Researcher: The target is an SRPBCC domain-containing protein from Actinomycetes, and the binder is an 80-residue minibinder.
Target sequence: MTGITADGIEIDRFFEASPAEVFEAWTTPQHFARWFGGNTIEVPLDQLDFAPEIEGTWKATMVLPDGNTINWAGDFLEIVPNERFVFTLTDNPAEPQRAAVVVTLAPANEDGVDGTLIHFSQETPGFAPDQQAAALAGWQGFLDDLLPGQA
Starting binder sequence: MPASPFSRLARELGGPSGFAPIAYYKVRDDPDFDEVRELREEAKRAAEEGDLEEAERLIREVIRRIVELALEREEERRRR

Co-folded model of the target and the binder:
């Protein structure tokens, strides 16, 4: 169920790809850099530190069209290949509070098409309602580009 | 550091995440963005004139409308 809850945002999306393909899109740096930020915001590979390992950390830079940047950082908390991963996310690395993002993957069939249903959630402590909505819109837009050649 | 009063206020009001600027760049070329663009220019004028209360009010409305448009377009894309 996609929407805003009291505790955060949730997204359910079906992708016409196997769980392994979806997992690879999230966990391979070259793939992650292609879709994180959508198709209009650059994520330079030479500024990406993305090592999806238990207790690993990550950093990514989004370069906005006006040249300003958003500097994301976080930690990987849980990784179960092809099934689930949990990481934290902040755009202010100096802040101690880091929102948890949980992604689960399951094989699914929608209208006769085999694929993967993802369930995504992100905690949004301290977000105003329009900031929660912005996060929901942002992730939906990123996920539109998760798989090459799919909208 | 950007010195513009408008830019500083817009970043502050976007809150603890960078998703508001991301939403803006997703919809700024949308045909239905013209109304938001006019409001954004009005906010810039208020900030330049030092009317920061009015600038803040207008910027909050701009952010709300940007996000509404972005969500609407996401829903439309998924239905297609």
């Amino acid at each position: 169920m996609t929407g805003i809850t009291a505790d955060g945002i949730e997204i359910d999306r079906f992708f016409e790809a196997s769980p392994a393909e979806v997992f690879e899109a999230w966990t391979t740096p070259q793939h992650f850099a292609r879709w994180f930020g959508g198709n209009t915001i650059e994520v330079p590979l030479d500024q990406l530190d993305f090592a999806p390992e238990i207790e690993g950390t990550w950093k990514a830079t989004m370069v906005l069209p006006d040249g300003n940047t958003i500097n994301w950082a976080g930690d990987f908390l849980e990784i179960v290949p092809n099934e689930r991963f949990v990481f934290t996310l902040t755009d202010n690395p100096a802040e101690p509070q880091r929102a948890a993002v949980v992604v689960t993957l399951a094989p699914a069939n929608e209208d006769g098409v085999d694929g993967t249903l993802i369930h995504f959630s992100q905690e949004t402590p301290g977000f105003a309602p329009d900031q929660q909505a912005a996060a929901l819109a942002g992730w939906q837009g990123f996920l539109d580009d998760l798989l090459p050649g799919q909208a | 550091m950007p010195a513009s009063p408008f830019s500083r206020l817009a970043r502050e009001l976007g809150g603890p995440s960078g998703f508001a600027p991301i939403a803006y760049y997703k919809v700024r070329d949308d045909p239905d963005f013209d109304e938001v663009r006019e409001l954004r220019e009005e906010a810039k004028r208020a900030a330049e004139e030092g009317d920061l209360e009015e600038a803040e009010r207008l910027i909050r409305e701009v952010i709300r409308r940007i996000v509404e448009l972005a969500l609407e377009r996401e829903e439309e894309r998924r239905r297609r």

Modeller: Every structure and every outcome here is computed: a structure prediction model's interface score, not a laboratory assay, decides whether a swap counts as better or worse.

Researcher: The first trial puts leucine in place of Gly15, in the loop after the binder's first helix. What does the glycine do there?

Modeller: It makes only marginal contact with the target's Gln131. With leucine, the variant is a poorer predicted binder, and the parent sequence stays as it is. The model finds no placement it trusts, so there are no new contacts to read. A likely reason is size: leucine brings bulk to a spot that holds no side chain.

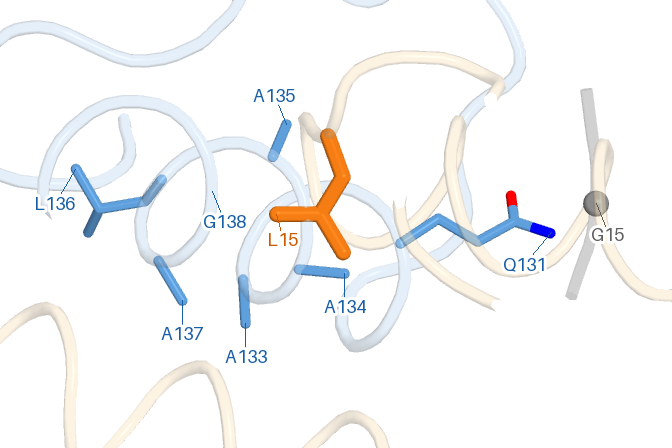
Leucine in place of Gly15 (orange, old residue gray), laid onto the earlier pose, near the target's Gln131, Ala134 and Ala137 (blue). Here and below, any dashes link polar atoms that lie close in one sampled model; only those that persist from model to model count as bonds in the text.

Researcher: Next, valine in place of Ala23, on the binder's second helix.

Modeller: Ala23 has no steady contact with the target. The valine variant outperforms the parent sequence in silico and replaces it. Val23 now rests against the target's Ala137, probably because its larger nonpolar side chain reaches a surface that alanine misses. Elsewhere, the backbone of the binder's Ser17 gains a hydrogen bond to Asp91 and Arg60 gains a salt bridge with Asp130, while Leu71 loses Ala133.

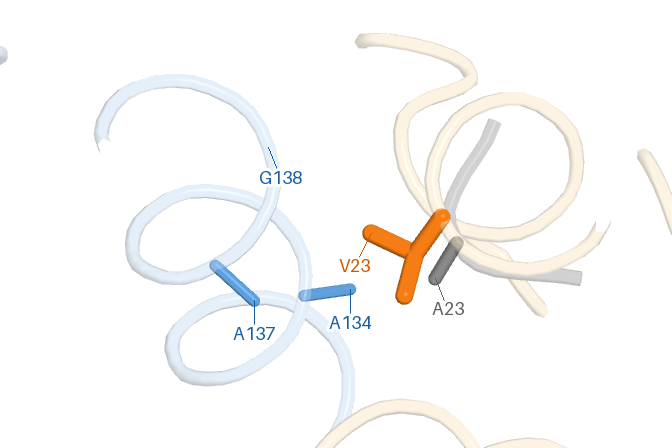
Valine in place of Ala23, with the target's Ala134, Ala137 and Gly138.

Researcher: Further along the same helix, isoleucine takes the place of Arg28. What is lost?

Modeller: Arg28 lies against the target's Pro65. The swap is computed to be strongly unfavorable, so Arg28 stays. Again the model cannot settle on a placement, and no contacts can be compared. The loss of a positive charge may matter, but the parent's single contact with proline doesn't explain so large a drop.

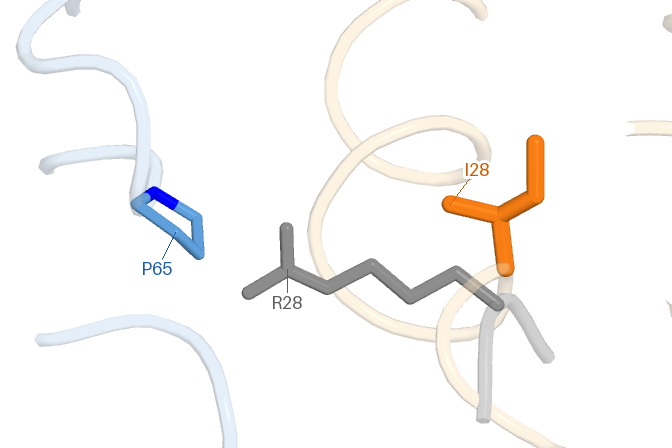
Isoleucine in place of Arg28, laid onto the earlier pose, beside the target's Pro65.

Researcher: Now the binder's last helix: arginine in place of Glu74, which reverses the charge.

Modeller: Glu74 rests on the target's Gln140 and its side chain hydrogen-bonds to the backbone of Gly141, but it also sits near Asp144, another negative charge. The arginine variant is a better predicted binder and becomes the parent sequence. Arg74 keeps Gln140 and forms a salt bridge with Asp144, so a repulsion likely becomes an attraction. The costs are the Gly141 bond, Leu71's contact with Leu136, and a new closeness to the target's own Arg13.

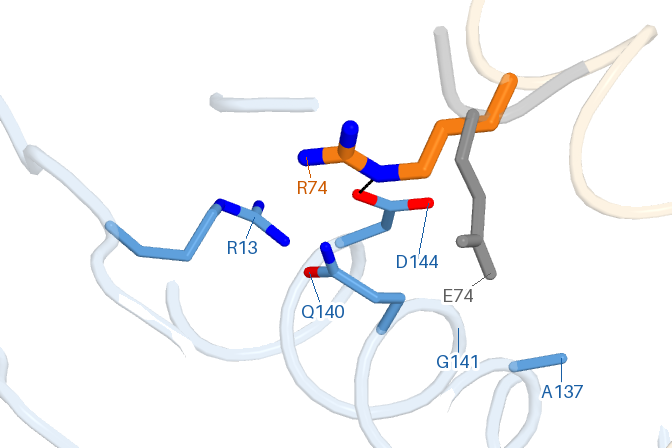
Arginine in place of Glu74, with the target's Arg13, Gln140, Gly141 and Asp144.

Researcher: What about histidine in place of Pro21, near the start of the second helix?

Modeller: Pro21 only grazes the target's Leu64. The swap is computed to be neutral, and the parent sequence is kept. His21 does lie more fully against Leu64, but one extra contact from a partly polar ring seems to add little.

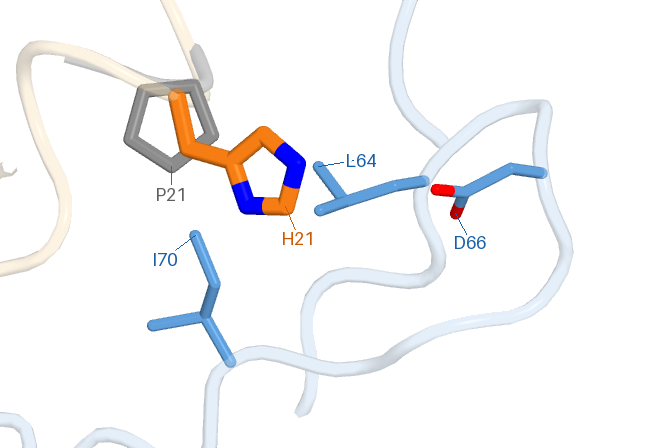
Histidine in place of Pro21, with the target's Leu64, Asp66 and Ile70.

Researcher: On the same helix, histidine replaces Tyr25. How much does the tyrosine hold?

Modeller: Tyr25 covers the target's Leu64, Pro65 and Asp66, and hydrogen-bonds to Asp66. In silico, the histidine variant performs on a par with the parent sequence, which does not change. His25 keeps all of those contacts, including the hydrogen bond, which fits the level result: both side chains are aromatic and can hydrogen-bond. Ser17 loses its contact with Trp72.

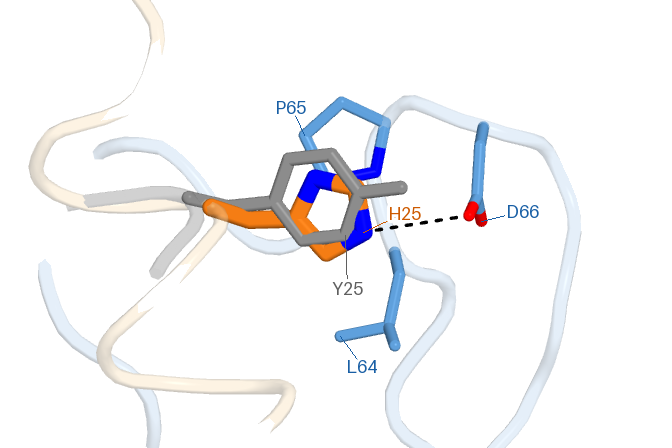
Histidine in place of Tyr25, with the target's Leu64, Pro65 and Asp66.

Researcher: Then two swaps together: tyrosine in place of Arg28 and leucine in place of Val67, the latter on the last helix.

Modeller: Arg28 touches the target's Pro65, and Val67 sits on Ala133 and Ala134. The pair is a much poorer predicted binder, and neither swap is carried forward. The model offers no reliable placement. Since the two changes arrive together, this trial cannot say which one does the damage.

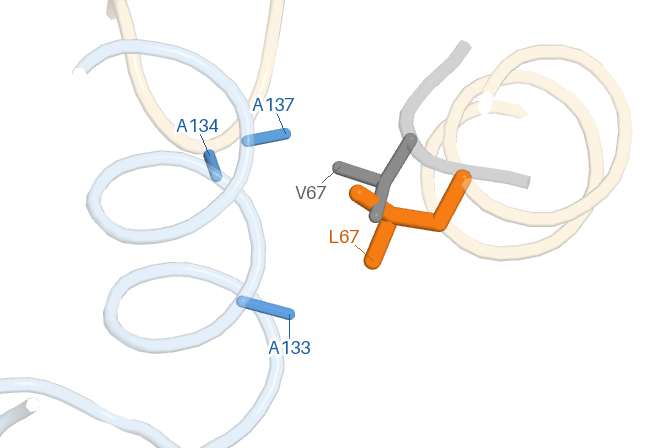
Leucine in place of Val67, laid onto the earlier pose, with the target's Ala133, Ala134 and Ala137.

Researcher: Threonine in place of Ser17, in the loop leading into the second helix?

Modeller: Ser17 rests against the target's Trp72, and its backbone hydrogen-bonds to Asp91. Threonine is predicted to make no real difference, so serine remains. Thr17 touches Trp72, Asp91 and Phe127 but no longer makes the backbone bond. Added contact and a lost hydrogen bond may roughly cancel.

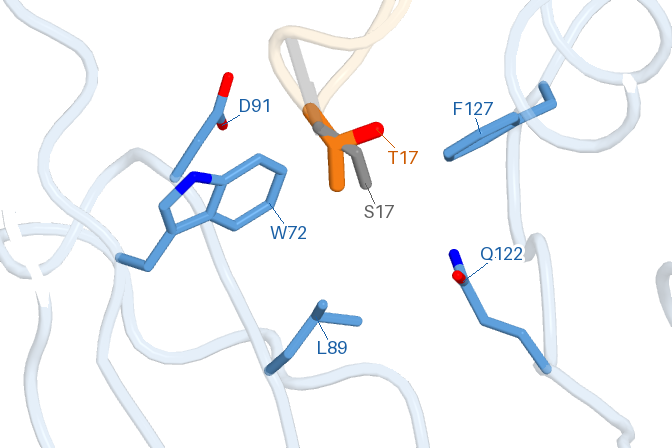
Threonine in place of Ser17, with the target's Trp72, Asp91 and Phe127.

Researcher: Another pair, both on the last helix: leucine in place of Ile63 and lysine in place of Arg74.

Modeller: Ile63 lies against the target's Asp130. Arg74 rests on Gln140 and pairs with Asp144, with Arg13 close by. The double variant underperforms the parent sequence in silico and is dropped. Yet Leu63 and Lys74 keep every one of those contacts, salt bridge included. The contacts don't explain the loss, and it can't be assigned to either swap.

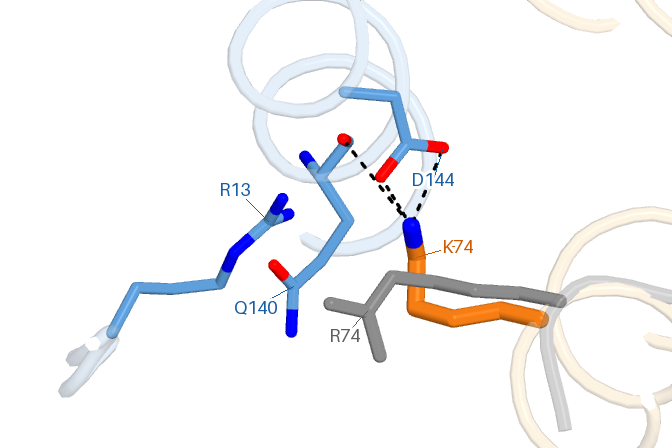
Lysine in place of Arg74, with the target's Arg13, Gln140 and Asp144.

Researcher: Serine in place of Gly18, in the loop, joined by arginine in place of Lys26, on the second helix?

Modeller: The backbone of Gly18 hydrogen-bonds to the target's Asp91, and Lys26 forms a salt bridge with Asp145. Together the swaps are computed to be favorable, and both enter the parent sequence. Ser18 keeps the backbone bond, adds a side-chain hydrogen bond to Asp91 and touches Ile70. Arg26 gives up Asp145, but its side chain hydrogen-bonds to the backbone of Ala137 and Gly138 and lies on Gly141. Extra hydrogen bonding is the likely gain, though the shares of the two swaps are unknown. Ser17 loses Trp72, and Phe19 loses Phe142.

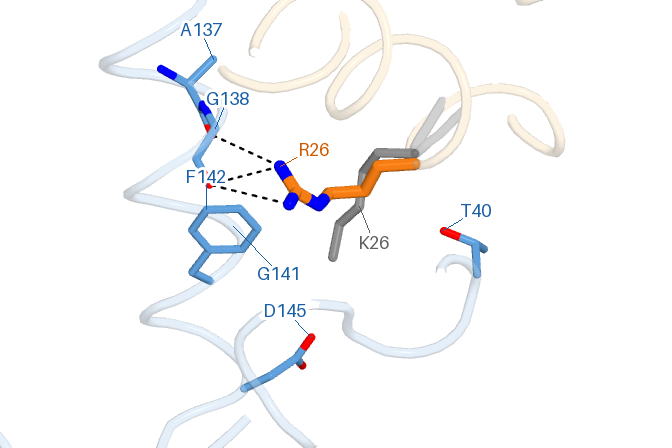
Arginine in place of Lys26, with the target's Ala137, Gly138, Gly141 and Asp145.

Researcher: Back to Tyr25, this time with alanine in its place.

Modeller: The tyrosine still covers the target's Leu64, Pro65 and Asp66 and hydrogen-bonds to Asp66. Alanine makes a poorer predicted binder, and Tyr25 stays. Ala25 touches only Ile41 and Pro65, although Val23 picks up Ala134. Set beside the histidine result, this suggests that the position needs a ring that can also hydrogen-bond.

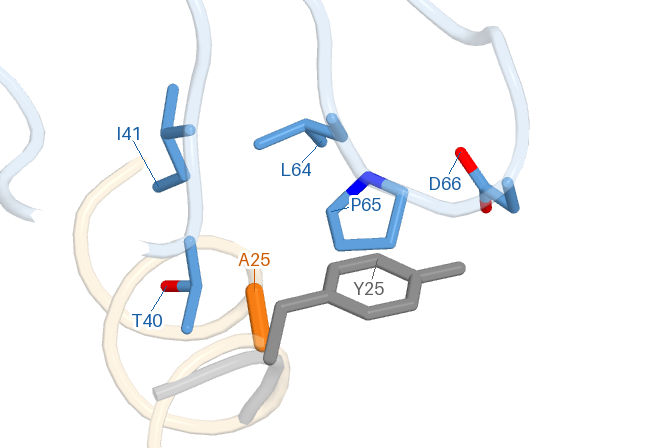
Alanine in place of Tyr25, with the target's Ile41, Leu64, Pro65 and Asp66.

Researcher: Phenylalanine in place of Pro16, in the loop?

Modeller: Pro16 sits on the target's Phe127. The larger ring brings no change in the prediction, and the parent sequence stands. That is striking, because Phe16 spreads over Leu89, Thr90, Gln97, Arg98, Ala99 and Pro125 as well as Phe127, and Ser18 also comes to touch Asp91. The contacts don't explain why so much new surface counts for nothing.

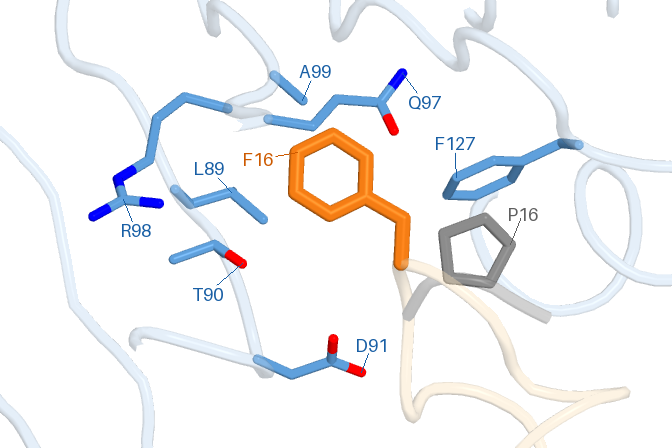
Phenylalanine in place of Pro16, with the target's Leu89, Gln97, Arg98 and Phe127.

Researcher: Arginine in place of Glu12, on the first helix, is another charge reversal.

Modeller: Glu12 only brushes the target's Gln131. The variant is computed to be equivalent to the parent sequence and isn't carried forward. Arg12 brushes Gln131 just as lightly, and with no charged partner in reach, the reversal probably has little to act on. The backbone of Ser17 regains its hydrogen bond to Asp91.

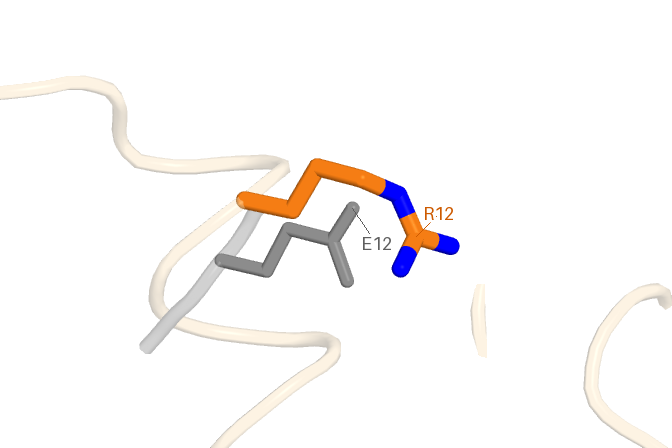
Arginine in place of Glu12, with no target residue near enough to be drawn.

Researcher: Glycine in place of Ala70, on the last helix, removes a single methyl group. Does that register?

Modeller: Ala70 has only a slight contact with the target's Ala137. The glycine variant is a far poorer predicted binder, and the alanine is retained. Gly70 has no steady contact, but so small a loss hardly accounts for the drop. Glycine is flexible and tends to weaken helices, so the damage may lie within the binder itself.

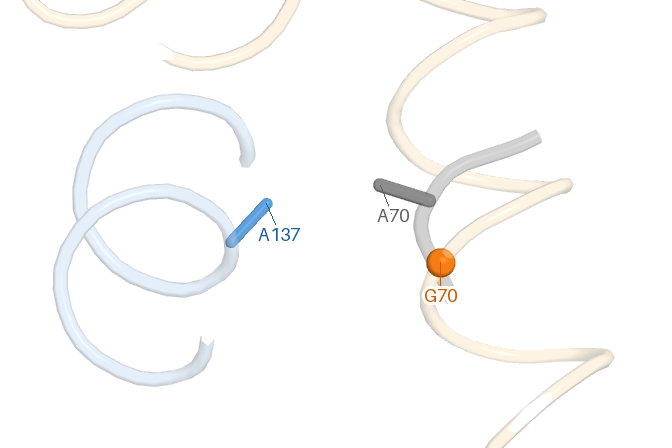
Glycine in place of Ala70, with the target's Ala137.

Researcher: Leucine in place of Ala20, early in the second helix?

Modeller: Ala20 just meets the target's Ala134. The swap is computed to be unfavorable, and alanine is kept. Leu20 meets Ala134 no better, Val67 loses Ala137, and Ser18 gains contact with Asp91. The added bulk perhaps finds no room at the interface.

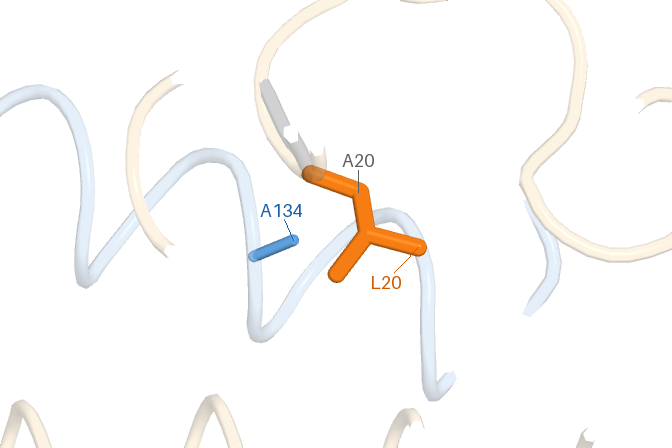
Leucine in place of Ala20, with the target's Ala134.

Researcher: Alanine in place of Arg78, near the end of the last helix?

Modeller: Arg78 has no steady contact with the target. Removing its charge leaves the prediction essentially where it was, and the parent sequence is unchanged. Ala78 has no steady contact either, which fits the flat result.

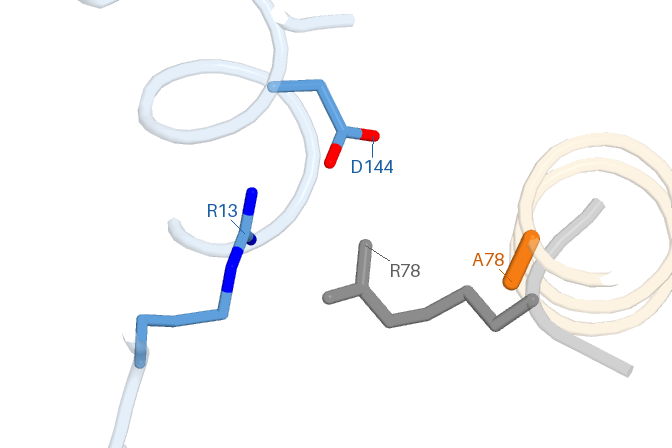
Alanine in place of Arg78, with the target's Arg13 and Asp144.

Researcher: Val67 returns, with alanine in its place.

Modeller: Val67 lies against the target's Ala133, Ala134 and Ala137. The smaller residue outperforms it in silico, and Ala67 joins the parent sequence. Ala67 itself touches only Ala133. Its neighbors gain, however: Leu71 reaches Leu136, Arg74 lies along Arg13, and Ser18 touches Asp91. A smaller side chain may let the helix sit more comfortably against the target.

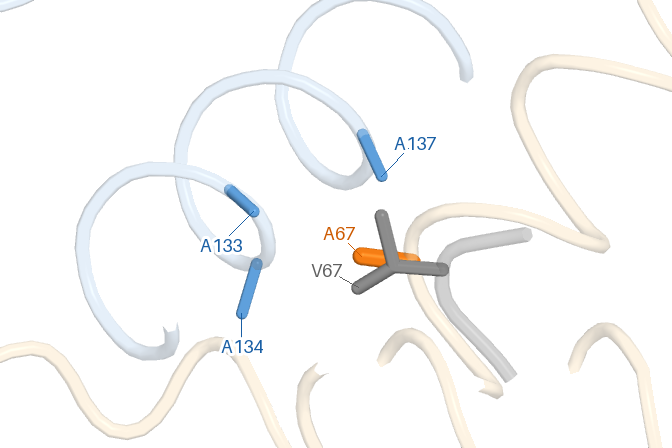
Alanine in place of Val67, with the target's Ala133, Ala134 and Ala137.

Researcher: Tyrosine in place of Arg28, now without a partner swap?

Modeller: Arg28 has a marginal contact with the target's Pro65. Tyrosine is computed to be highly unfavorable, and the arginine stays. No trustworthy placement emerges. This swap alone is enough to account for the earlier pair's failure, so leucine at position 67 remains unjudged. Isoleucine and tyrosine both lack arginine's positive charge, which may be what they share.

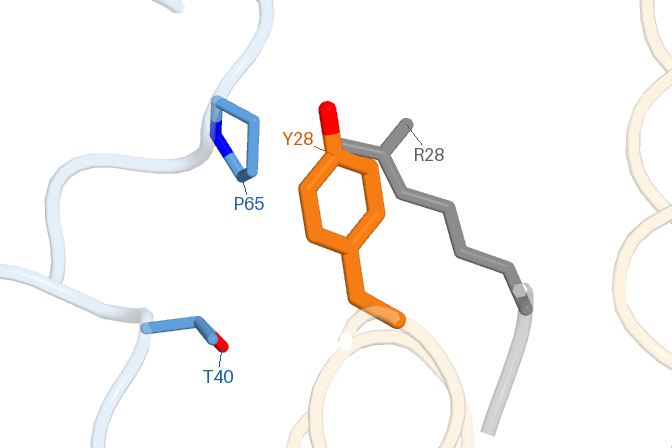
Tyrosine in place of Arg28, with the target's Thr40 and Pro65.

Researcher: And glycine in place of Pro16?

Modeller: Pro16 rests on the target's Phe127. The glycine variant matches the parent sequence in the prediction, so proline stays. Gly16 only skims Asp91 and Phe127. Since phenylalanine also changes nothing here, contact at this position seems to carry little weight.

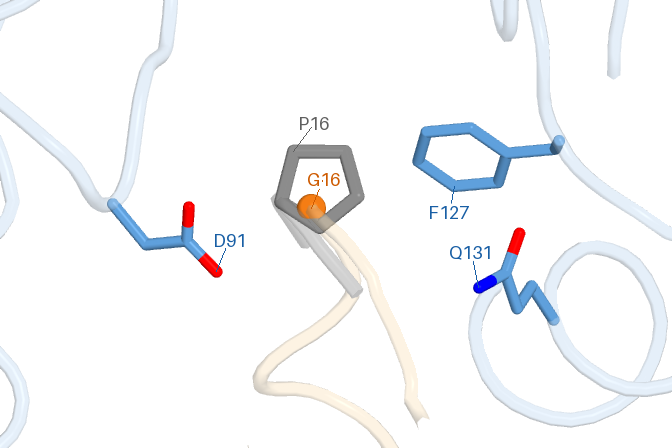
Glycine in place of Pro16, with the target's Asp91, Phe127 and Gln131.

Researcher: Which design finishes on top?

Modeller: The one with Ser18, Val23, Arg26, Ala67 and Arg74, which is a far better predicted binder than the starting design.
Final binder sequence: MPASPFSRLARELGGPSSFAPIVYYRVRDDPDFDEVRELREEAKRAAEEGDLEEAERLIREVIRRIAELALERREERRRR

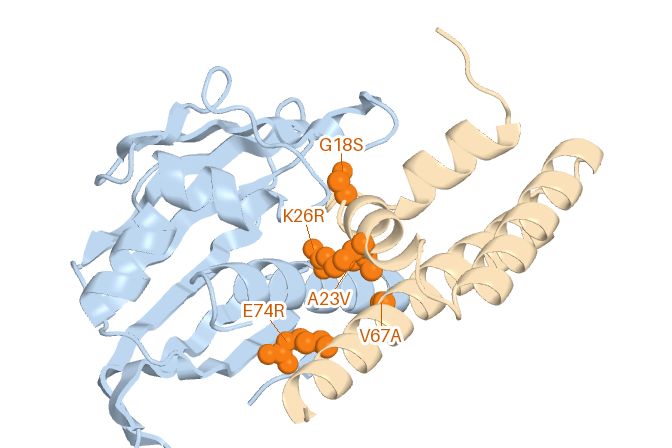
The whole final complex, target pale blue and binder pale orange, with the side chains that differ from the start as orange spheres.

Researcher: What does this target want from a binder?

Modeller: The predictions favor a nonpolar center with charged and hydrogen-bonding groups around it. In the final model, the binder's Phe19 and Ile22 cover the target's Trp72, Ile41, Met62 and Ile70, while Leu71 meets Leu136 and Ala137. None of those three is varied, so their importance is inferred from contacts alone.

Side-chain size matters along the alanine-rich target helix: valine is favored over alanine at position 23, but alanine over valine at 67 and over leucine at 20. Position 25 favors an aromatic ring that can hydrogen-bond to Asp66; tyrosine and histidine serve equally, and alanine falls short.

Near the target's Asp144, arginine is favored over glutamate at position 74. Lysine there is unresolved, because it is tried only alongside a swap at 63. Serine at 18 and arginine at 26 are favored as a pair, with hydrogen bonds to Asp91 and to the target's backbone.

The predictions speak against isoleucine or tyrosine at 28, leucine at 15 and glycine at 70, even though the parent residues there touch the target only lightly. Positions 12, 16, 17, 21 and 78 tolerate the swaps tried, so they offer little leverage. A longer list of contacts is no guarantee of a better prediction, as phenylalanine at 16 shows.